Study questions: a minibinder for a Chlamydiota phosphoribosyltransferase domain

Target, a phosphoribosyltransferase domain-containing protein from Chlamydiota: MKIFNKVGLKTQRVFVNTFRDRKDAGERLSALLVHYKKDKSALVLGLARGGAIVAHEIAKALLLPLNVIVPRKLGAPNNPELAIGAVAEDGETWLNDELIAIIGVSPPFIQEEIERQKKIIERRLQLYRKGAGLGDLKGKTVILVDDGIATGATMLVEIQHFRKMGSRIVVAAPVAAREPWLEIQKLADEAICLDVEETFYGISAFYESFSQVEDEEILSILQRH

Starting binder, an 89-residue minibinder: MEKRHNVTIDPFAENEIQVEIERSNEEIVAGVIKLFRENGFSLLSADKPTEDGKPIATLRFKSNYSDEQIKKFLEDEDFQKELLDALNR

The target site combines helix residues N17, R28, A31, L32, H35, W181 and Q185 with strand residues R168, E190, A191, I192, C193, D195 and V196, plus D189 and L194 in loops. It therefore offers greasy patches, charges of both signs and strand backbone. Every structure and every outcome here is computed by a model, not measured in a laboratory. The starting binder has no dependable predicted placement on the target, so its contacts cannot be read. Each candidate below changes the current lead, and replaces it only if the prediction improves.

1. The first candidate carries L43→F, in the binder's third strand. Both side chains are nonpolar, but phenylalanine is larger and aromatic. With the starting binder's placement uncertain, no target partner can be assigned to L43. Does the extra bulk help? Prediction: the modelled interaction gets weaker, and the starting binder remains the current lead. F43 has no reliable placement either, so the contacts offer no explanation; the larger ring may simply fit less well than leucine.

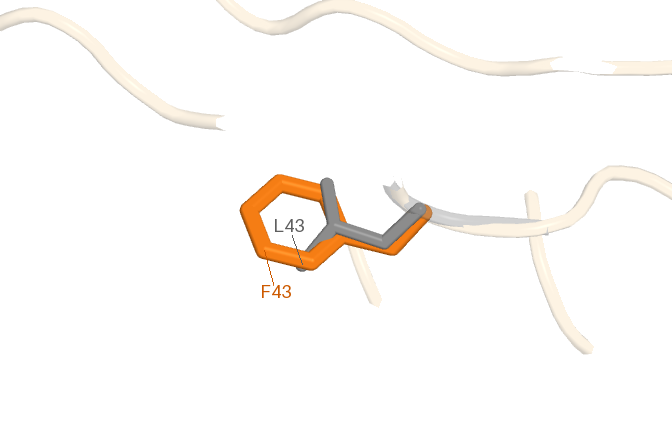
Close-up of the L43→F change, old side chain gray and new one orange, with the old binder laid onto the new pose and no target residue (blue) close enough to be drawn. The close-ups each come from a single predicted structure, whose polar contacts are dashed; the text counts only contacts that most of the models share.

2. Two changes come together: K3→E in a binder loop, which reverses a charge, and R37→Y in the first helix, which swaps a positive side chain for an aromatic one. Neither K3 nor R37 has a contact that can be trusted in the current lead. What does the pair do? Prediction: it weakens the modelled interaction, so the lead stays as it is. The pose remains uncertain and the contacts give no reason. Because the changes arrive together, neither can be blamed alone.

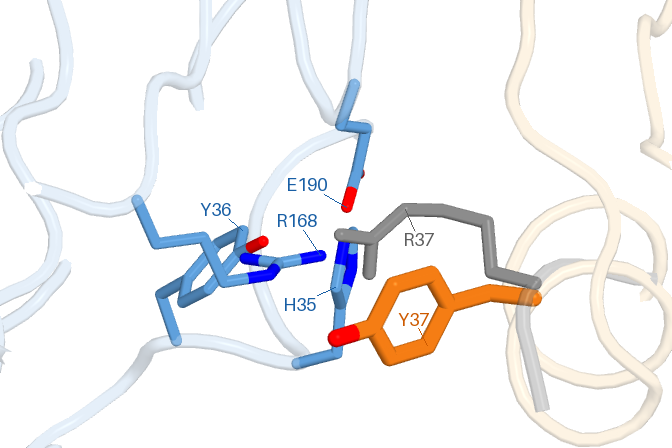
Close-up of the R37→Y change, with the old binder laid onto the new pose and target residues H35, Y36, R168 and E190 drawn.

3. Now T8→Q in the first strand joins E26→D in the first helix. Glutamine is longer than threonine and more polar, while aspartate keeps glutamate's negative charge on a shorter side chain. The partners of T8 and E26 are still unknown. Is this gentle-looking pair an improvement? Prediction: no, the modelled interaction is weaker and the lead is kept. With no trustworthy contacts before or after, the cause stays open, and so does each change's share in it.

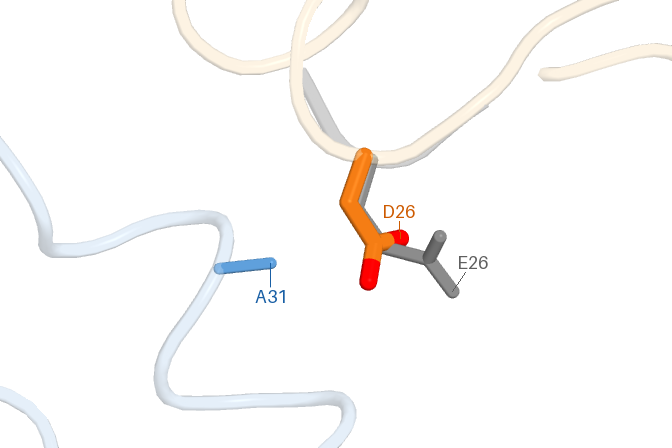
Close-up of the E26→D change, with the old binder laid onto the new pose and target residue A31 drawn.

4. Strand 3 is changed at two places, L43→S and A46→V. The first replaces a nonpolar side chain with a small polar one; the second enlarges a small nonpolar one. Neither old residue has a readable contact. Which way does the balance tip? Prediction: toward a weaker modelled interaction, leaving the lead unchanged. The placement is again unsettled. Losing leucine's greasy surface may contribute, but the pair does not separate that loss from the effect of valine.

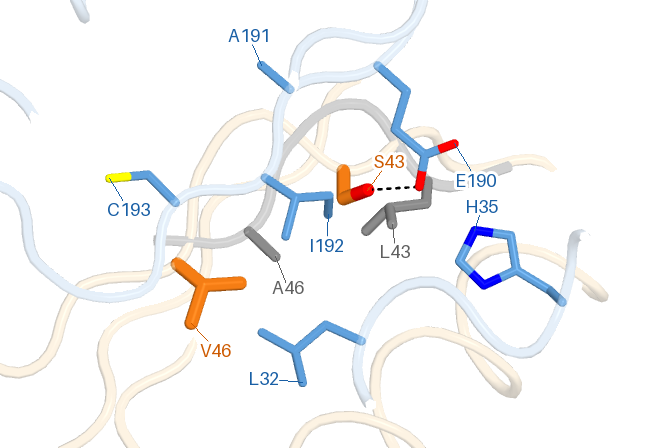
Close-up of the L43→S and A46→V changes, with target residues L32, H35, E190, A191, I192 and C193 drawn.

5. Consider R60→S in the binder's fourth strand, which trades a long, positively charged side chain for a short, neutral one. What R60 touches cannot yet be said. Is the arginine dispensable? Prediction: apparently not, since the modelled interaction gets weaker and R60 stays in the lead. No dependable contact accompanies S60. Serine's lost length and charge are possible reasons, though the model shows no contact to confirm either.

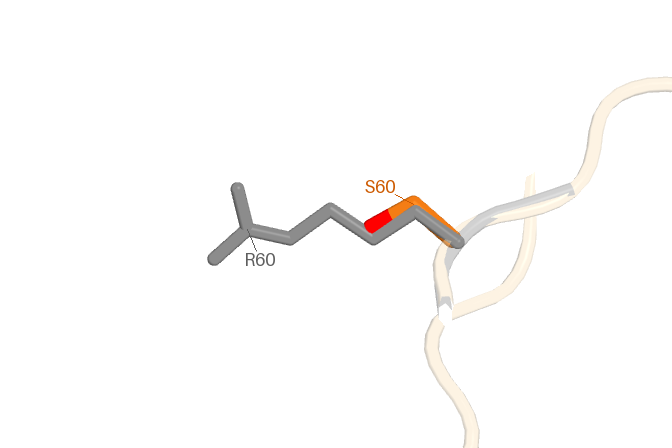
Close-up of the R60→S change, with the old binder laid onto the new pose and no target residue close enough to be drawn.

6. The same position is tried with R60→K, which keeps the positive charge but changes the head group. The old arginine's partners remain unreadable. Is a positive charge enough here? Prediction: the modelled interaction is again weaker, and the lead does not change. K60 gains no reliable contact. Charge alone therefore seems insufficient at this position, though the contacts do not show what arginine adds.

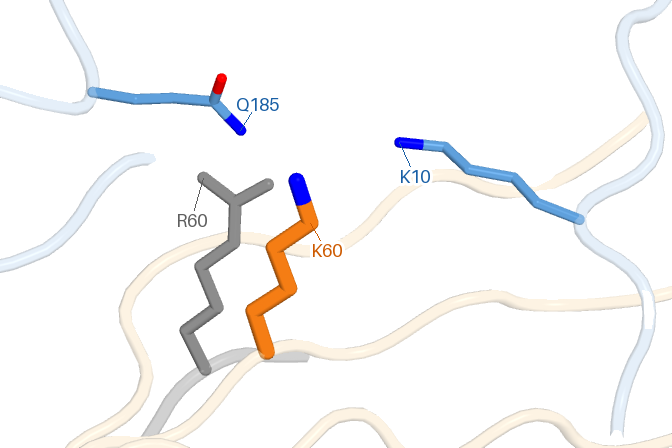
Close-up of the R60→K change, with target residues K10 and Q185 drawn.

7. In strand 1, D10→V replaces a negatively charged side chain with a nonpolar one. D10 has no contact that can be relied on. What happens when the charge goes? Prediction: the modelled interaction gets stronger, and the binder with V10 becomes the current lead. The complex now has a usable predicted pose, yet V10 itself holds no lasting contact with the target. Any benefit is probably indirect, perhaps from removing the charge.

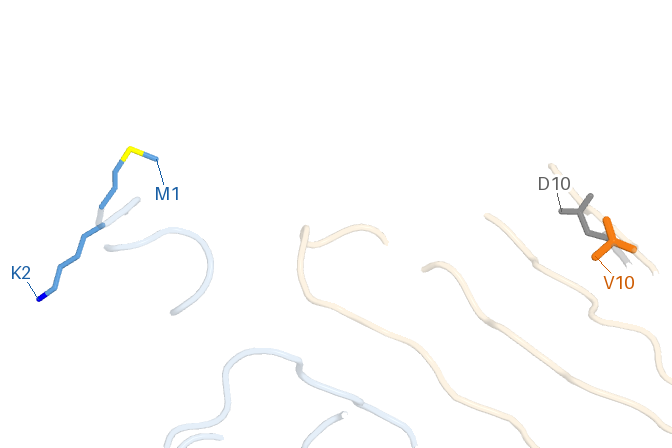
Close-up of the D10→V change, with the target's own M1 and K2 drawn.

8. At the binder's first residue, M1→S exchanges a large nonpolar side chain for a small polar one. In the current lead, M1 makes no lasting contact with the target. Can it be replaced freely? Prediction: no, the modelled interaction weakens and the lead keeps M1. The dependable pose is lost as well. Since M1 was not holding a target residue, the contacts do not account for the drop.

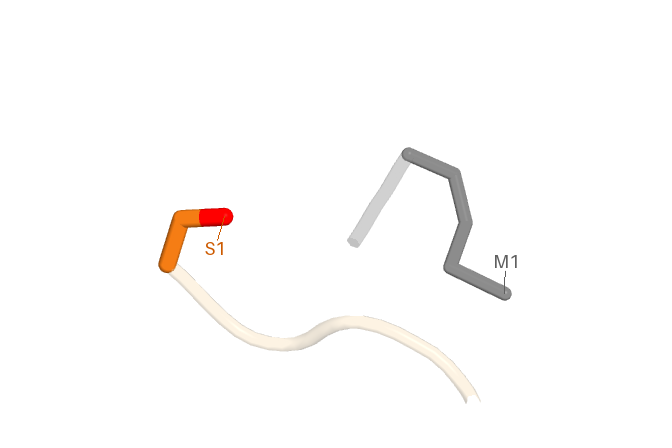
Close-up of the M1→S change, with the variant laid onto the earlier design's pose and no target residue close enough to be drawn.

9. Position 43 returns with L43→R. In the current lead, L43 lies against the target's E190 and I192, one acidic and one greasy. Arginine could attract the acid but would bring a charge to the isoleucine. Which matters more? Prediction: the modelled interaction gets far weaker, and L43 stays. The confident pose disappears, leaving no new contact to read. A long charged side chain is probably a poor substitute for leucine's compact nonpolar one.

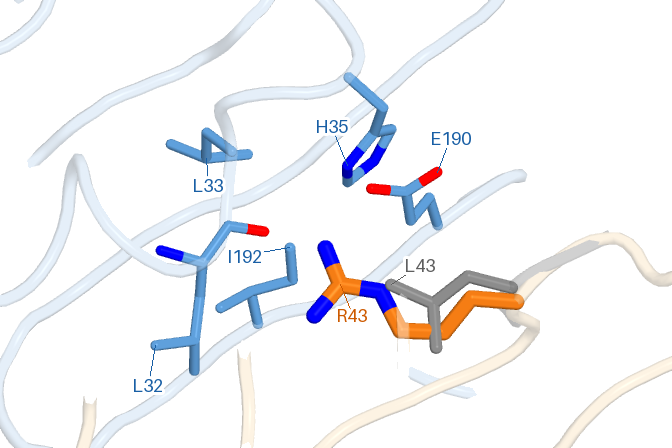
Close-up of the L43→R change, with the variant laid onto the earlier design's pose and target residues L32, L33, H35, E190 and I192 drawn.

10. On helix 1, E27→F replaces a negative charge with an aromatic ring. E27 has no lasting target contact in the current lead. Does the ring earn its place? Prediction: yes, a stronger modelled interaction, and F27 joins V10 in the lead. The pose shifts, however, and F27 makes no steady contact of its own, while K48 loses a backbone hydrogen bond to the target's C193. The contacts therefore leave this gain unexplained.

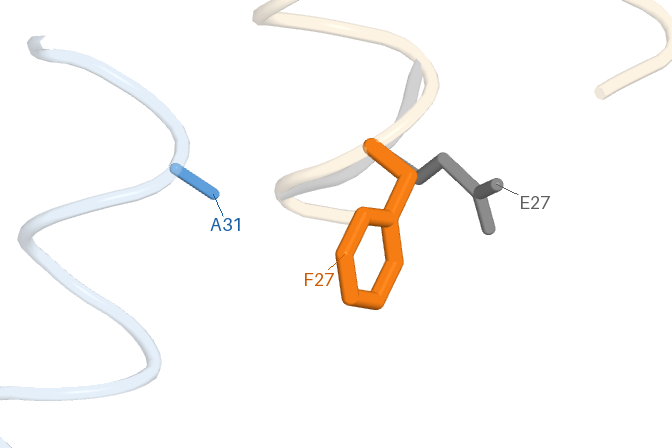
Close-up of the E27→F change, with the old binder laid onto the new pose and target residue A31 drawn.

11. In strand 3, K48→F replaces a charged, flexible side chain with an aromatic one. K48 rests against the target's F15, and its backbone hydrogen-bonds with that of V196. Does a ring do better? Prediction: not in this lead, where the modelled interaction gets weaker and K48 is retained. The pose becomes unreliable, so neither old contact can be confirmed. Why the ring is not accommodated here cannot be read from the contacts.

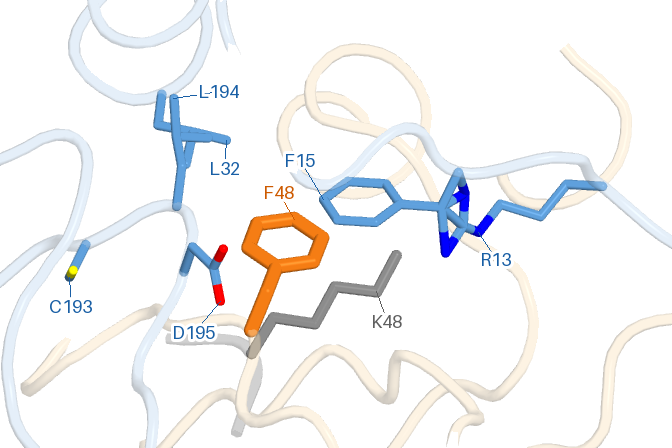
Close-up of the K48→F change, with target residues R13, F15, L32, C193, L194 and D195 drawn.

12. Position 60 is tested once more, with R60→Q, which removes the charge but keeps a polar side chain. R60 now hydrogen-bonds to the target's Q185. Will glutamine serve? Prediction: the modelled interaction is about the same, so the lead keeps R60. Q60 only grazes Q185. The pose also shifts, losing a backbone hydrogen bond between T50 and V196 and a salt bridge between E51 and the target's R178. Glutamine's polarity may make it a tolerable stand-in.

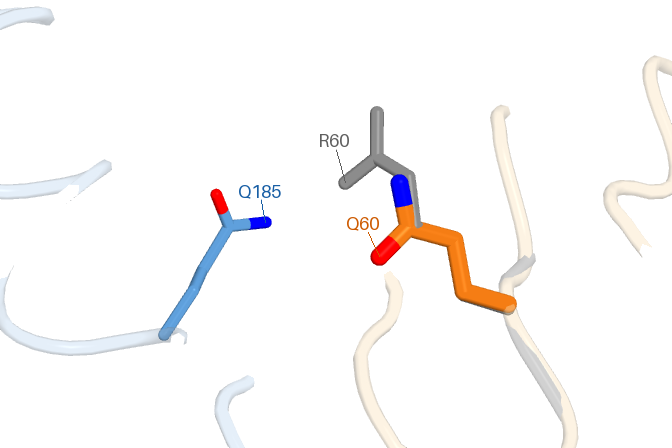
Close-up of the R60→Q change, with the old binder laid onto the new pose and target residue Q185 drawn.

13. Two changes arrive together: R4→A in a binder loop and P49→T in strand 3. R4 lies against the target's L9, while P49 makes only slight contact with V196. What follows from trimming one and replacing the other? Prediction: the modelled interaction gets far stronger, and A4 and T49 enter the lead. A4 has no steady contact, but T49 now sits firmly against V196, and K48 regains its backbone hydrogen bond with C193. The T50 bond to V196 and the E51 salt bridge with R178 are lost. Threonine's better packing may help, but the pair does not isolate its share.

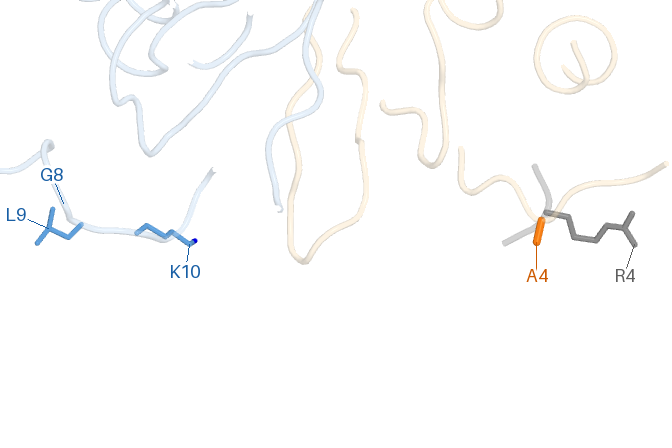
Close-up of the R4→A change, with target residues G8, L9 and K10 drawn.

14. K48→F is tried again, now beside A4 and T49. K48 contributes backbone hydrogen bonds with C193 and V196. Does the changed setting alter the answer? Prediction: it does; the modelled interaction gets stronger, and F48 is carried forward. Both backbone bonds persist, and the ring adds packing against the target's L194. As the pose shifts, E26 reaches A31 and L32 and F27 reaches A31, while L43 loses I192. Nonpolar contact with L194 is a likely part of the gain.

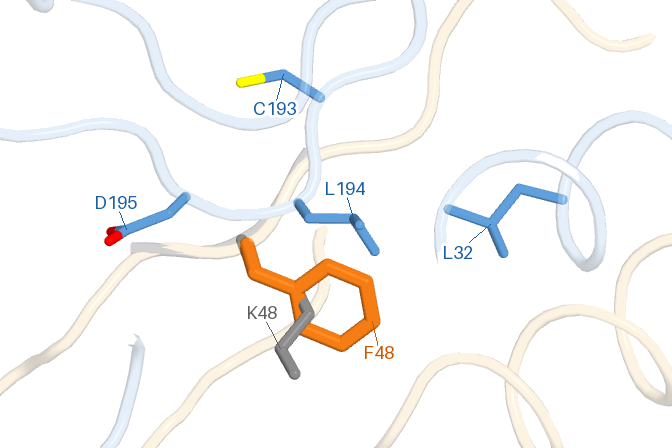
Close-up of the K48→F change, with target residues L32, C193, L194 and D195 drawn.

15. On helix 1, R37→H substitutes a smaller, aromatic side chain for arginine. R37 lies against the target's H35. Is histidine an equal partner? Prediction: the modelled interaction gets weaker, and R37 remains. H37 still packs against H35, and in the shifted pose L43 even regains I192. The listed contacts thus fail to explain the loss; histidine's smaller size is one possibility.

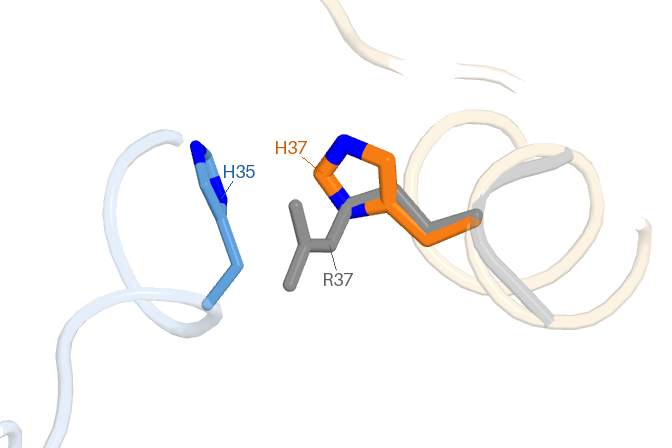
Close-up of the R37→H change, with target residue H35 drawn.

16. Strand 3 takes two changes, L43→R and A46→Y. L43 packs against E190, and A46 pairs through its backbone with A191 and C193. Can the strand carry a charge and a large ring here? Prediction: the modelled interaction gets far weaker, and the lead stands. The dependable pose is gone, along with any readable contact. Arginine alone also did badly at position 43 in an earlier lead, so it is a plausible contributor; tyrosine's effect is not isolated.

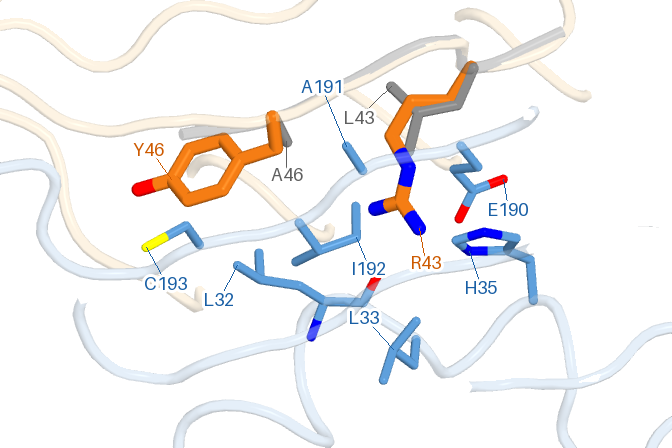
Close-up of the L43→R and A46→Y changes, with the variant laid onto the earlier design's pose and target residues L32, L33, H35, E190, A191, I192 and C193 drawn.

The best design overall is the lead from candidate 14, which carries R4→A, D10→V, E27→F, K48→F and P49→T. Its predicted interaction is far stronger than the starting binder's, and its modelled interface is confident.

Final binder: MEKAHNVTIVPFAENEIQVEIERSNEFIVAGVIKLFRENGFSLLSADFTTEDGKPIATLRFKSNYSDEQIKKFLEDEDFQKELLDALNR

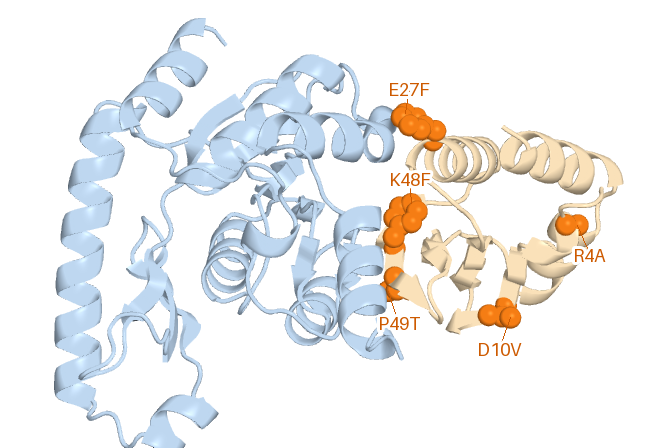
The whole final complex, target pale blue and binder pale orange, with the side chains that differ from the start shown as orange spheres.

What does this target want from a binder? The predictions favor a strand laid along the target's E190–V196 stretch, supported by a helix. In the binder's strand 3, the backbones of L44, A46 and F48 hydrogen-bond with A191, C193 and V196. Position 43 favors leucine: phenylalanine and arginine each do worse alone, and serine does worse alongside A46→V. Alanine at 46 is the safe choice, although larger residues there were tried only in pairs. D47 hydrogen-bonds to W181 and Q185, so a polar side chain looks suitable, but no replacement was tested. Position 48 favors an aromatic ring only once A4 and T49 are present, and position 49 appears to suit threonine, with the credit shared with R4→A.

On helix 1, E26 forms a salt bridge with the target's R28, F27 and V29 add nonpolar contact with A31 and L32, and R37 packs on H35. Keeping arginine at 37 is favored over histidine, and probably over tyrosine. Away from these contacts, valine is favored over aspartate at 10 and methionine over serine at 1, for reasons the contacts do not show. Arginine at 60 is favored over serine or lysine, with glutamine roughly equal. Above all, the predictions advise against a charge at position 43, and against assuming that a change rejected in one lead will fail in the next.